The target is a TPM domain-containing protein from Leptospira, possibly a single domain of it.

Target sequence: MINQYTNKKATILRIWNHTLESVLSFFYFSQSKPKSYRFKKYFSTEDLEKIESAVSKSEILHKGEIKVILESGLSIFRIIEGLTTKQRAEELFSQKRIWDTEENTGILIYIQLIDRKIELLADRGIYKKIGQGKLDEICQRMEAGFREGHYIESILFAIEEFTLLLQKYFPSVEQNPNELSDKPEVI

Starting binder sequence: MDELVREAEELRDKYRDAEDDERADDLSKKDLKEMLRLYGELAKEFGLDPDSESYKRFKELVEEAIN

This is the structural model for those sequences.
Amino acid sequence: MINQYTNKKATILRIWNHTLESVLSFFYFSQSKPKSYRFKKYFSTEDLEKIESAVSKSEILHKGEIKVILESGLSIFRIIEGLTTKQRAEELFSQKRIWDTEENTGILIYIQLIDRKIELLADRGIYKKIGQGKLDEICQRMEAGFREGHYIESILFAIEEFTLLLQKYFPSVEQNPNELSDKPEVI
Amino acid sequence: MDELVREAEELRDKYRDAEDDERADDLSKKDLKEMLRLYGELAKEFGLDPDSESYKRFKELVEEAIN
């Protein structure tokens, strides 16, 4: 795995970008703007509702769990310690118990908004069926959409692709007893 | 206040590209010094702790890159 932030200037820019976002979020909150004020340049409230609806509709079709996490600023300490976007996604996969499915069929769609990075993590049950190549294909299609400013469309595309894969390999015959929240998590 | 925010966002935007490529090596000594100045002014305006361990480590990293 290539270290995303090996040089000093890259680390400085990353710290600047994350810290500035945290400062600006605090500033606008002190002016009675909601904490989500700056987030809206990426996703509207309607966009978040579309994501939740897509996950909900997907969940009834298969045994898997899809979790969407959208994160803004990271703390300076984490960045100085060299936290990569992939490592952060792995932490969240564990912390949000996405591994907690009977057949290891959890999927994380993680967006680091400040780093402009997408990480797709699939648990072992899914990974054994589709492999890294398919995950990379989906991620590349999402990244292409992000470059064109099609943020919500790219996330909905990924949910649809995973839904088709989960329906194929892990079709539902009953409700999933270990359901994760369908709401995208914004941090 | 609004001018400090604008200056900080302009500096951020200068090095943020819609492409995925890394532009870190383009970061000039002038802009590194400007980052420190803006951080200090923002800390003053928002009551941020200028003695925080996070700020000290950021400052050290920037100063090493300048020198």

All structures and binding effects described here are computed, and none has been measured.

What is the predicted binding outcome of changing the binder's D to L at position 51? An improvement, and this becomes the running best. The aspartate, in helix 4, has no lasting contact with the target, whereas leucine reaches target I76. Binder L48 and P50 also pick up target F26 and F77, though binder S54 and A65 lose contacts. Replacing a charge with a hydrocarbon side chain probably suits this nonpolar surface.

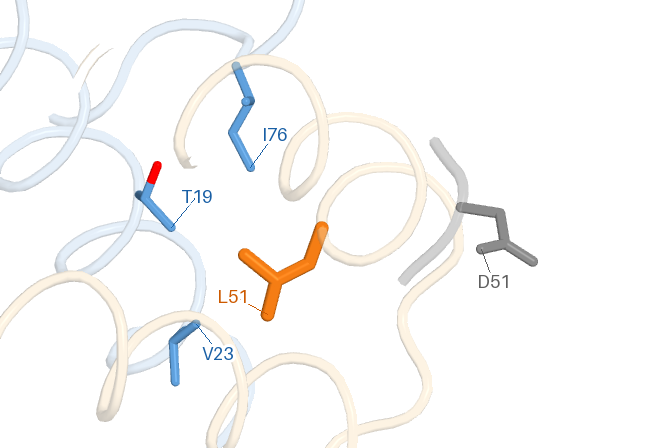
D to L at position 51 near target T19, V23 and I76, with the old side chain in gray (overlaid on the new pose), the new one in orange and target residues in blue. Each close-up shows one of several predicted models, with close polar atoms joined by dashes; only those that persist from model to model count as bonds in the text.

Is the binder improved by S to M at position 28? It appears not; predicted binding worsens sharply, so serine stays. Neither side chain at this loop position holds a contact with the target. Elsewhere, binder R16 comes near the like-charged target K41 and binder P50 leaves target F77, but these shifts do not clearly explain so large a drop.

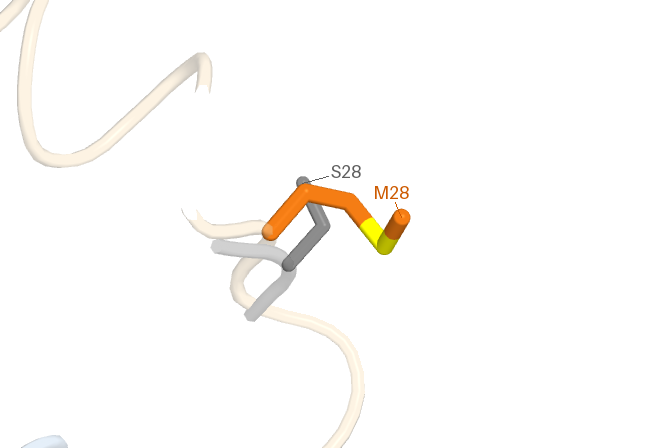
S to M at position 28, with no target residue near enough to show.

Does the variant with A to V at position 24 bind the target more tightly than the running best does? No, it is predicted to bind about as tightly, and is set aside. Both side chains lie against target K9 and A10 from helix 2. The site seems to have room for a slightly larger nonpolar group, but valine finds no new partner.

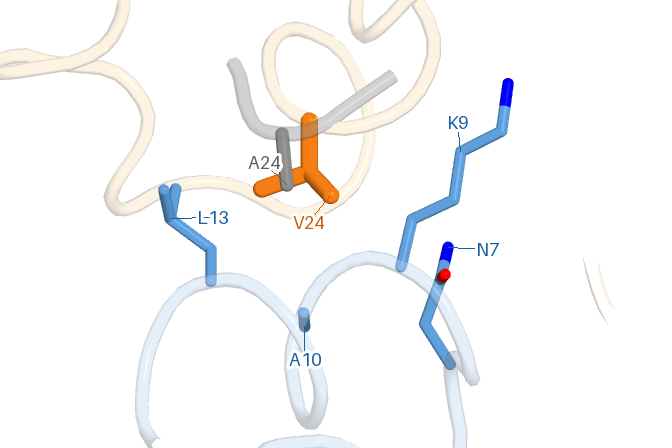
A to V at position 24, beside target N7, K9, A10 and L13.

If you tried F to L at position 46, what would you anticipate for binding? The prediction is a decline, so phenylalanine remains. From helix 3, either residue touches target V23, F26 and F27, although with leucine the binder's Y39 and P50 lose target W16 and F77. A broad aromatic ring probably fits against the target's phenylalanines better than a smaller, branched side chain can.

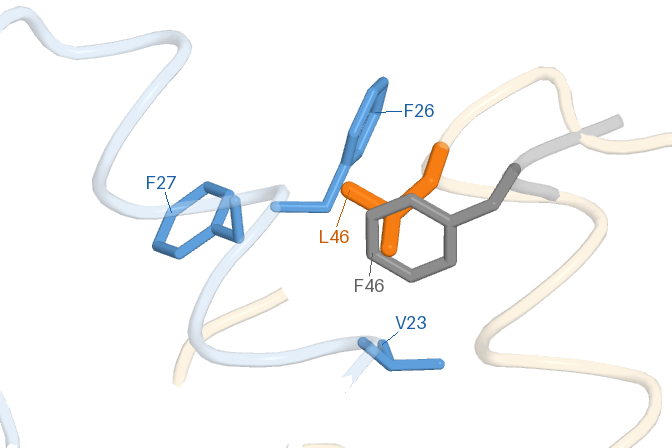
F to L at position 46, with target V23, F26 and F27.

What is the computed effect on binding of S to T at position 54? An improvement, which joins L51 in the running best. Serine in helix 4 only grazes target I76, F77 and I80, while threonine settles against them. Its extra methyl group plausibly fills a small gap in this nonpolar patch, outweighing the contact that binder L61 loses with target I12.

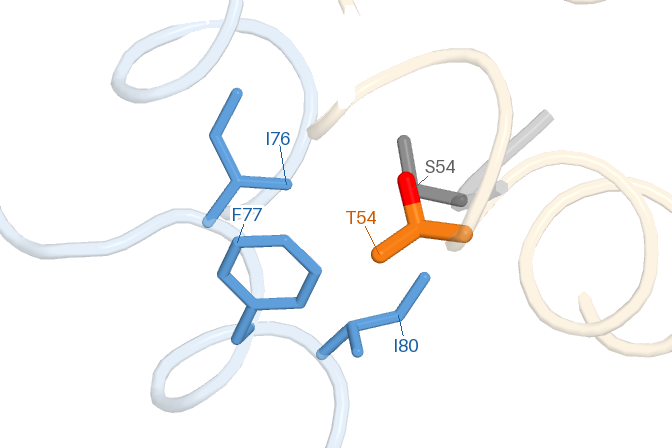
S to T at position 54, next to target I76, F77 and I80.

Does Y to F at position 39 improve the binder? It appears not; modelled binding is much weaker, and tyrosine is kept. Both rings meet target W16 and T19 from helix 3, and they differ only by a hydroxyl. Farther off, binder D21 and D25 lose hydrogen bonds to target T6 and N7. The hydroxyl may help position the ring or support the fold, but the local contacts do not reveal its role.

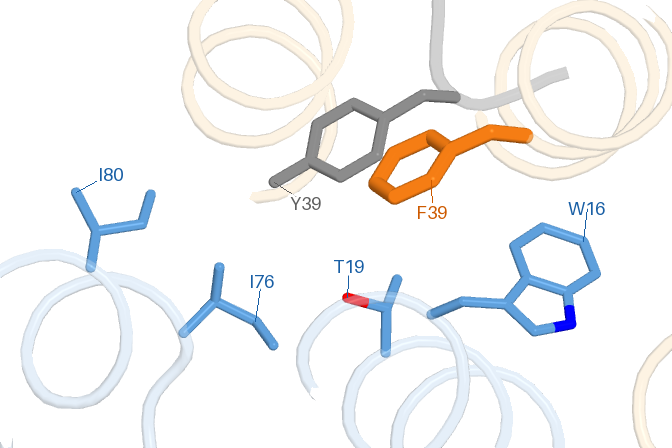
Y to F at position 39, among target W16, T19, I76 and I80.

With F to I at position 58, does the binder hold the target more tightly than the running best does? No, far less tightly in the prediction, so the change is dropped. Phenylalanine extends from helix 4 to target I12 and I15, while isoleucine keeps only I15. Binder Y39 also loses target W16. Being hydrophobic is apparently not enough here, and the ring's size and reach seem to matter.

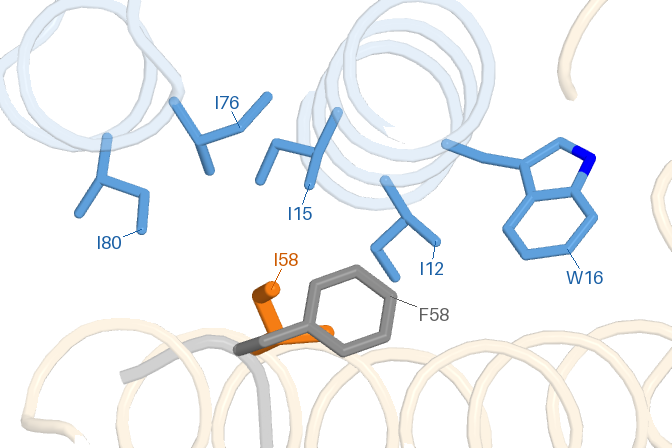
F to I at position 58, with target I12, I15, W16, I76 and I80.

What would you expect for binding if you tried F to Y at position 46? Essentially no change is predicted, and the running best stands. In this round phenylalanine touches target F26 and F27, and tyrosine retains F26. Together with the leucine result, this suggests that the position wants an aromatic ring and can accommodate a hydroxyl on it.

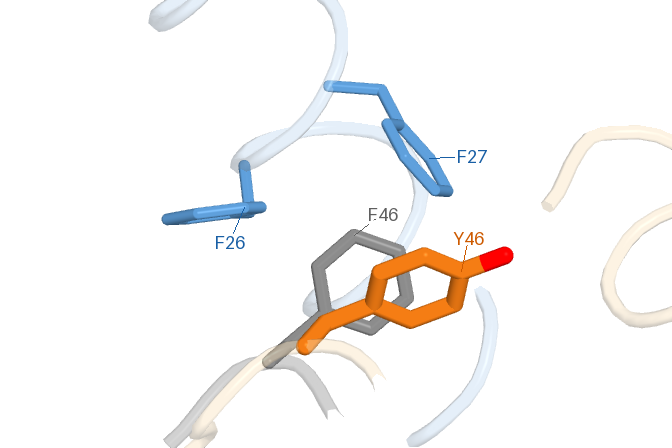
F to Y at position 46, alongside target F26 and F27.

What is the predicted binding outcome of L to M at position 42? No meaningful shift, so leucine stays. Leucine in helix 3 rests on target V23, and the longer, more flexible methionine reaches W16 as well. Small gains and losses occur elsewhere, including binder F46 leaving target F27. Either nonpolar side chain seems adequate, and an added contact need not bring an advantage.

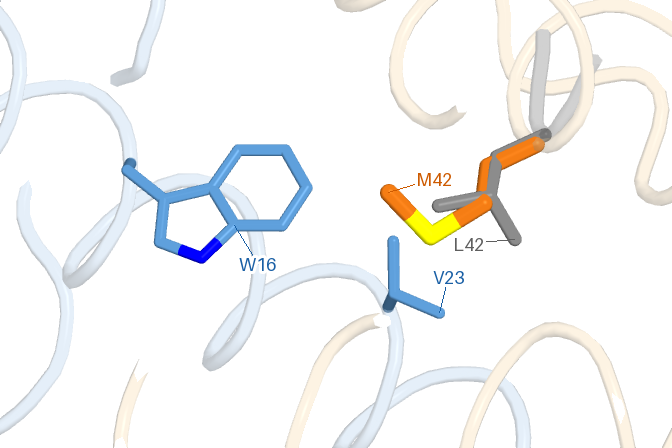
L to M at position 42, near target W16 and V23.

Is the binder improved by A to S at position 8? It appears not; computed binding hardly moves, and alanine is retained. Both residues sit against target W16 and L20 from helix 1. Serine is probably small enough to fit the same space, though these largely nonpolar neighbors offer its hydroxyl little.

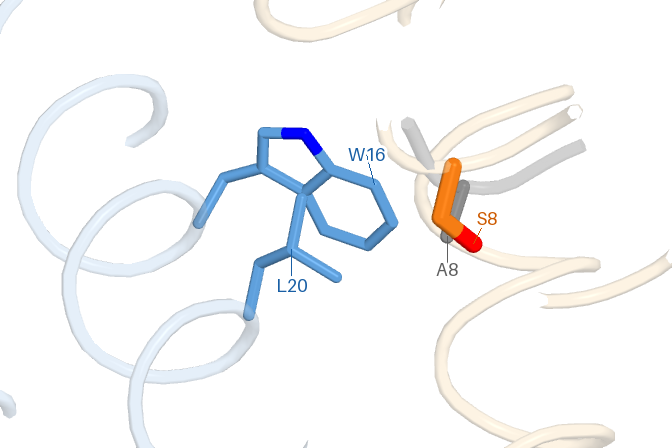
A to S at position 8, facing target W16 and L20.

Does the variant with E to K at position 9 bind more tightly than the running best does? No, its predicted binding is about equal, and it is not carried forward. Glutamate and lysine both lean on target L24 from helix 1. Since reversing the charge makes so little difference, the contact likely relies on the hydrocarbon stretch that both side chains have.

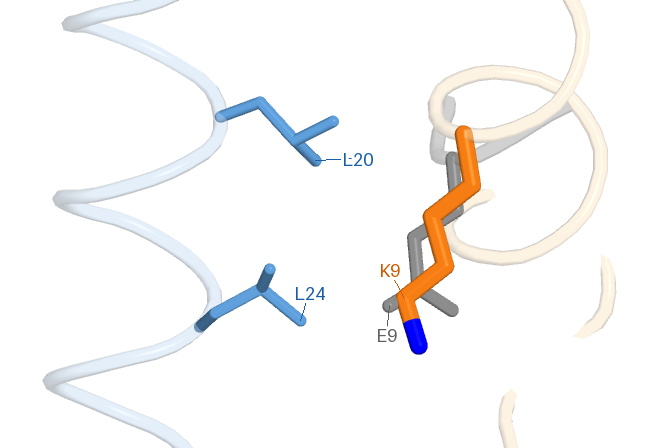
E to K at position 9, with target L20 and L24.

If you tried M to R at position 35, what outcome would you anticipate? A steep decline in predicted binding, so methionine remains. Both side chains contact target W16 from helix 3, but with arginine, binder D21 loses its hold on target T6 and N7. Although arginine can pair favorably with tryptophan, placing a charge in such nonpolar surroundings probably costs more than that pairing returns.

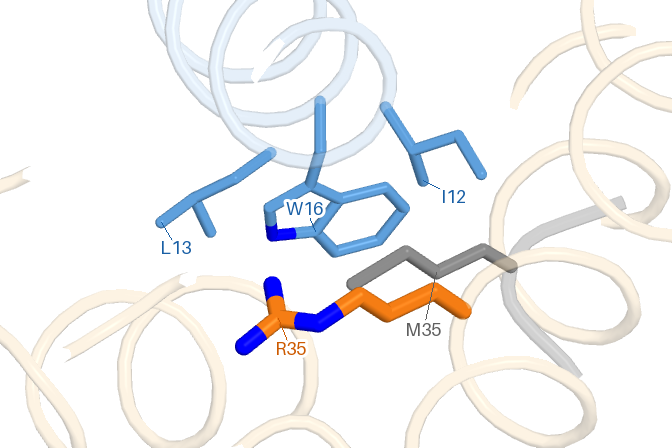
M to R at position 35, among target I12, L13 and W16.

What does F to D at position 58 do to predicted binding? It causes a large reduction, and is discarded. Phenylalanine covers target I12 and I15, but with aspartate the complex cannot be modelled reliably, so no new contacts can be described. A short, charged side chain would leave that hydrophobic space unfilled and be costly to bury. As with isoleucine, the result points to a need for nonpolar bulk.

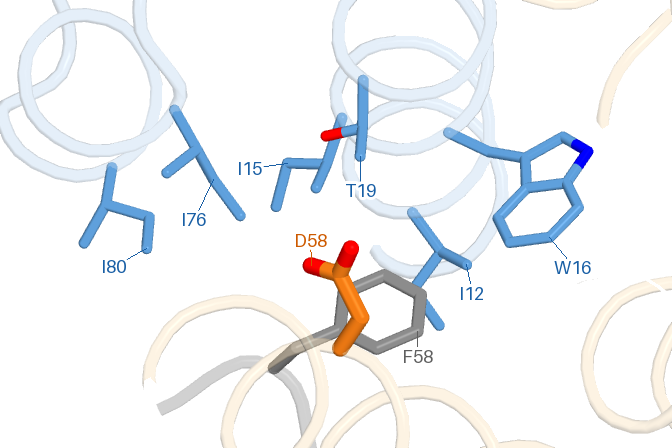
F to D at position 58, shown with target I12, I15, W16, T19, I76 and I80.

Is the binder improved by L to Y at position 32? It appears not; predicted binding falls a long way, and leucine is kept. Leucine in helix 3 touches target I12, and tyrosine adds K9. However, binder E19 loses its salt bridge to target R116, and binder D21 its hydrogen bonds to target T6 and N7. The larger ring may crowd this spot and disturb the fit around it.

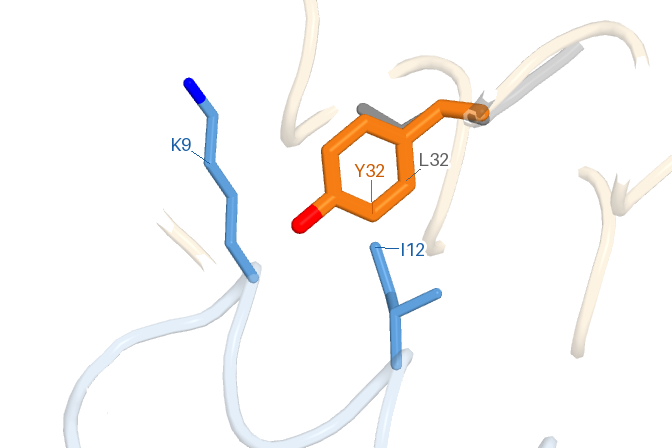
L to Y at position 32, beside target K9 and I12.

Does the variant with L to P at position 48 bind more tightly than the running best does? No, it is predicted to bind less tightly, so leucine stays. From its loop, leucine reaches target V23 and F26, while proline makes no lasting contact. Binder F46 also loses target F27, and binder L51 loses target T19 and V23. Proline's short reach and constrained backbone likely pull this whole hydrophobic stretch out of place.

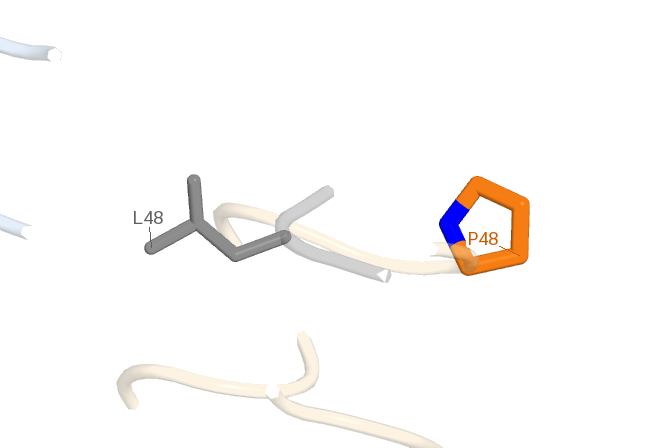
L to P at position 48, with the old binder overlaid on the new pose and no target residue near enough to show.

What outcome would you anticipate from A to E at position 24? A decline in computed binding, leaving alanine in place. Alanine touches target K9 and A10, whereas glutamate shifts to A10 and L13 and forms no salt bridge with the lysine. Nearby, binder D21 loses target T6 and N7. Since valine is tolerated, the trouble is probably glutamate's length or its charge against nonpolar neighbors.

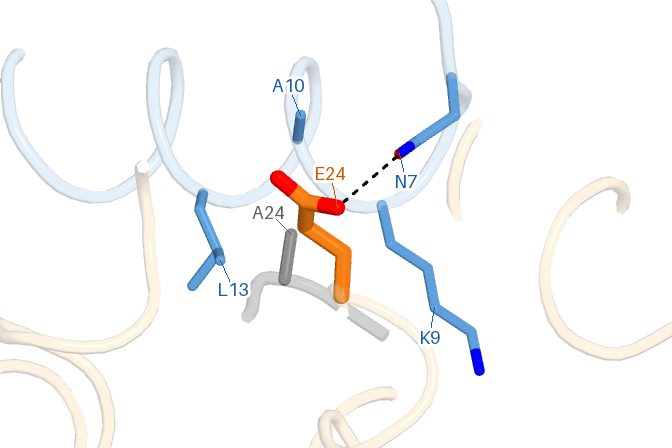
A to E at position 24, near target N7, K9, A10 and L13.

What is the predicted binding outcome of D to R at position 21? No meaningful shift, and the change is not adopted. Aspartate in helix 2 hydrogen-bonds to target T6 and N7, while arginine has no steady partner. Binder L61 regains target I12, and binder R16 moves away from the like-charged target R116, which may compensate. The D21 bonds look dispensable, so their loss alone probably does not explain the declines in earlier rounds.

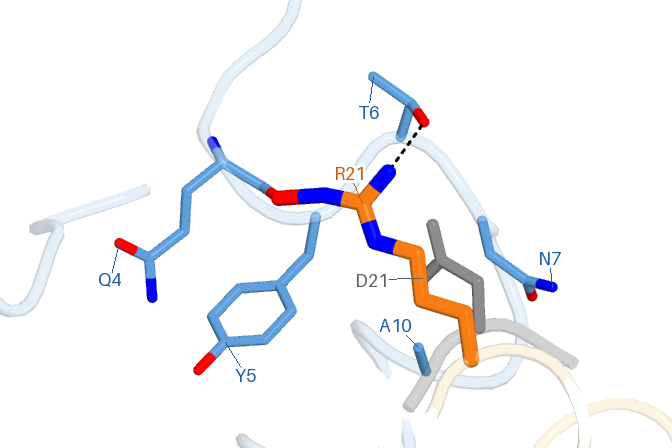
D to R at position 21, with target Q4, Y5, T6, N7 and A10.

The best design overall carries D to L at position 51 and S to T at position 54. It is predicted to bind far better than the starting binder, with a confidently modelled interface.

Final binder sequence: MDELVREAEELRDKYRDAEDDERADDLSKKDLKEMLRLYGELAKEFGLDPLSETYKRFKELVEEAIN

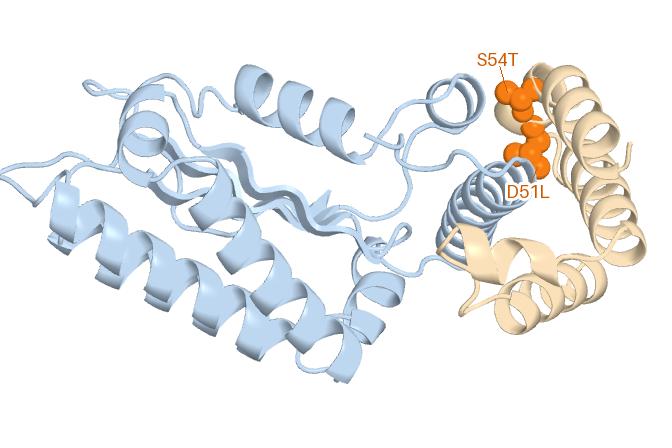
The whole final complex, with the target in pale blue, the binder in pale orange and the side chains that differ from the start as orange spheres.

For this target, the predictions favor close-fitting nonpolar coverage of its helices. They favor leucine at binder position 51, against target T19, V23 and I76, and threonine at 54, against target I76, F77 and I80. The binder does best with phenylalanine at 58 for target I12 and I15, an aromatic ring at 46 for target F26 and F27, and leucine at 48 for target V23 and F26. Methionine at 35 and tyrosine at 39 suit target W16, and leucine at 32 suits target I12.

The predictions allow more freedom at binder positions 8, 9, 21 and 42, and accept a small nonpolar residue at 24. They weigh against charged replacements at 24, 35 and 58, smaller aliphatic side chains at 46 and 58, a bulky ring at 32 and proline at 48. They also favor keeping the hydroxyl of binder Y39 and the serine at loop position 28, even though the contacts explain neither preference.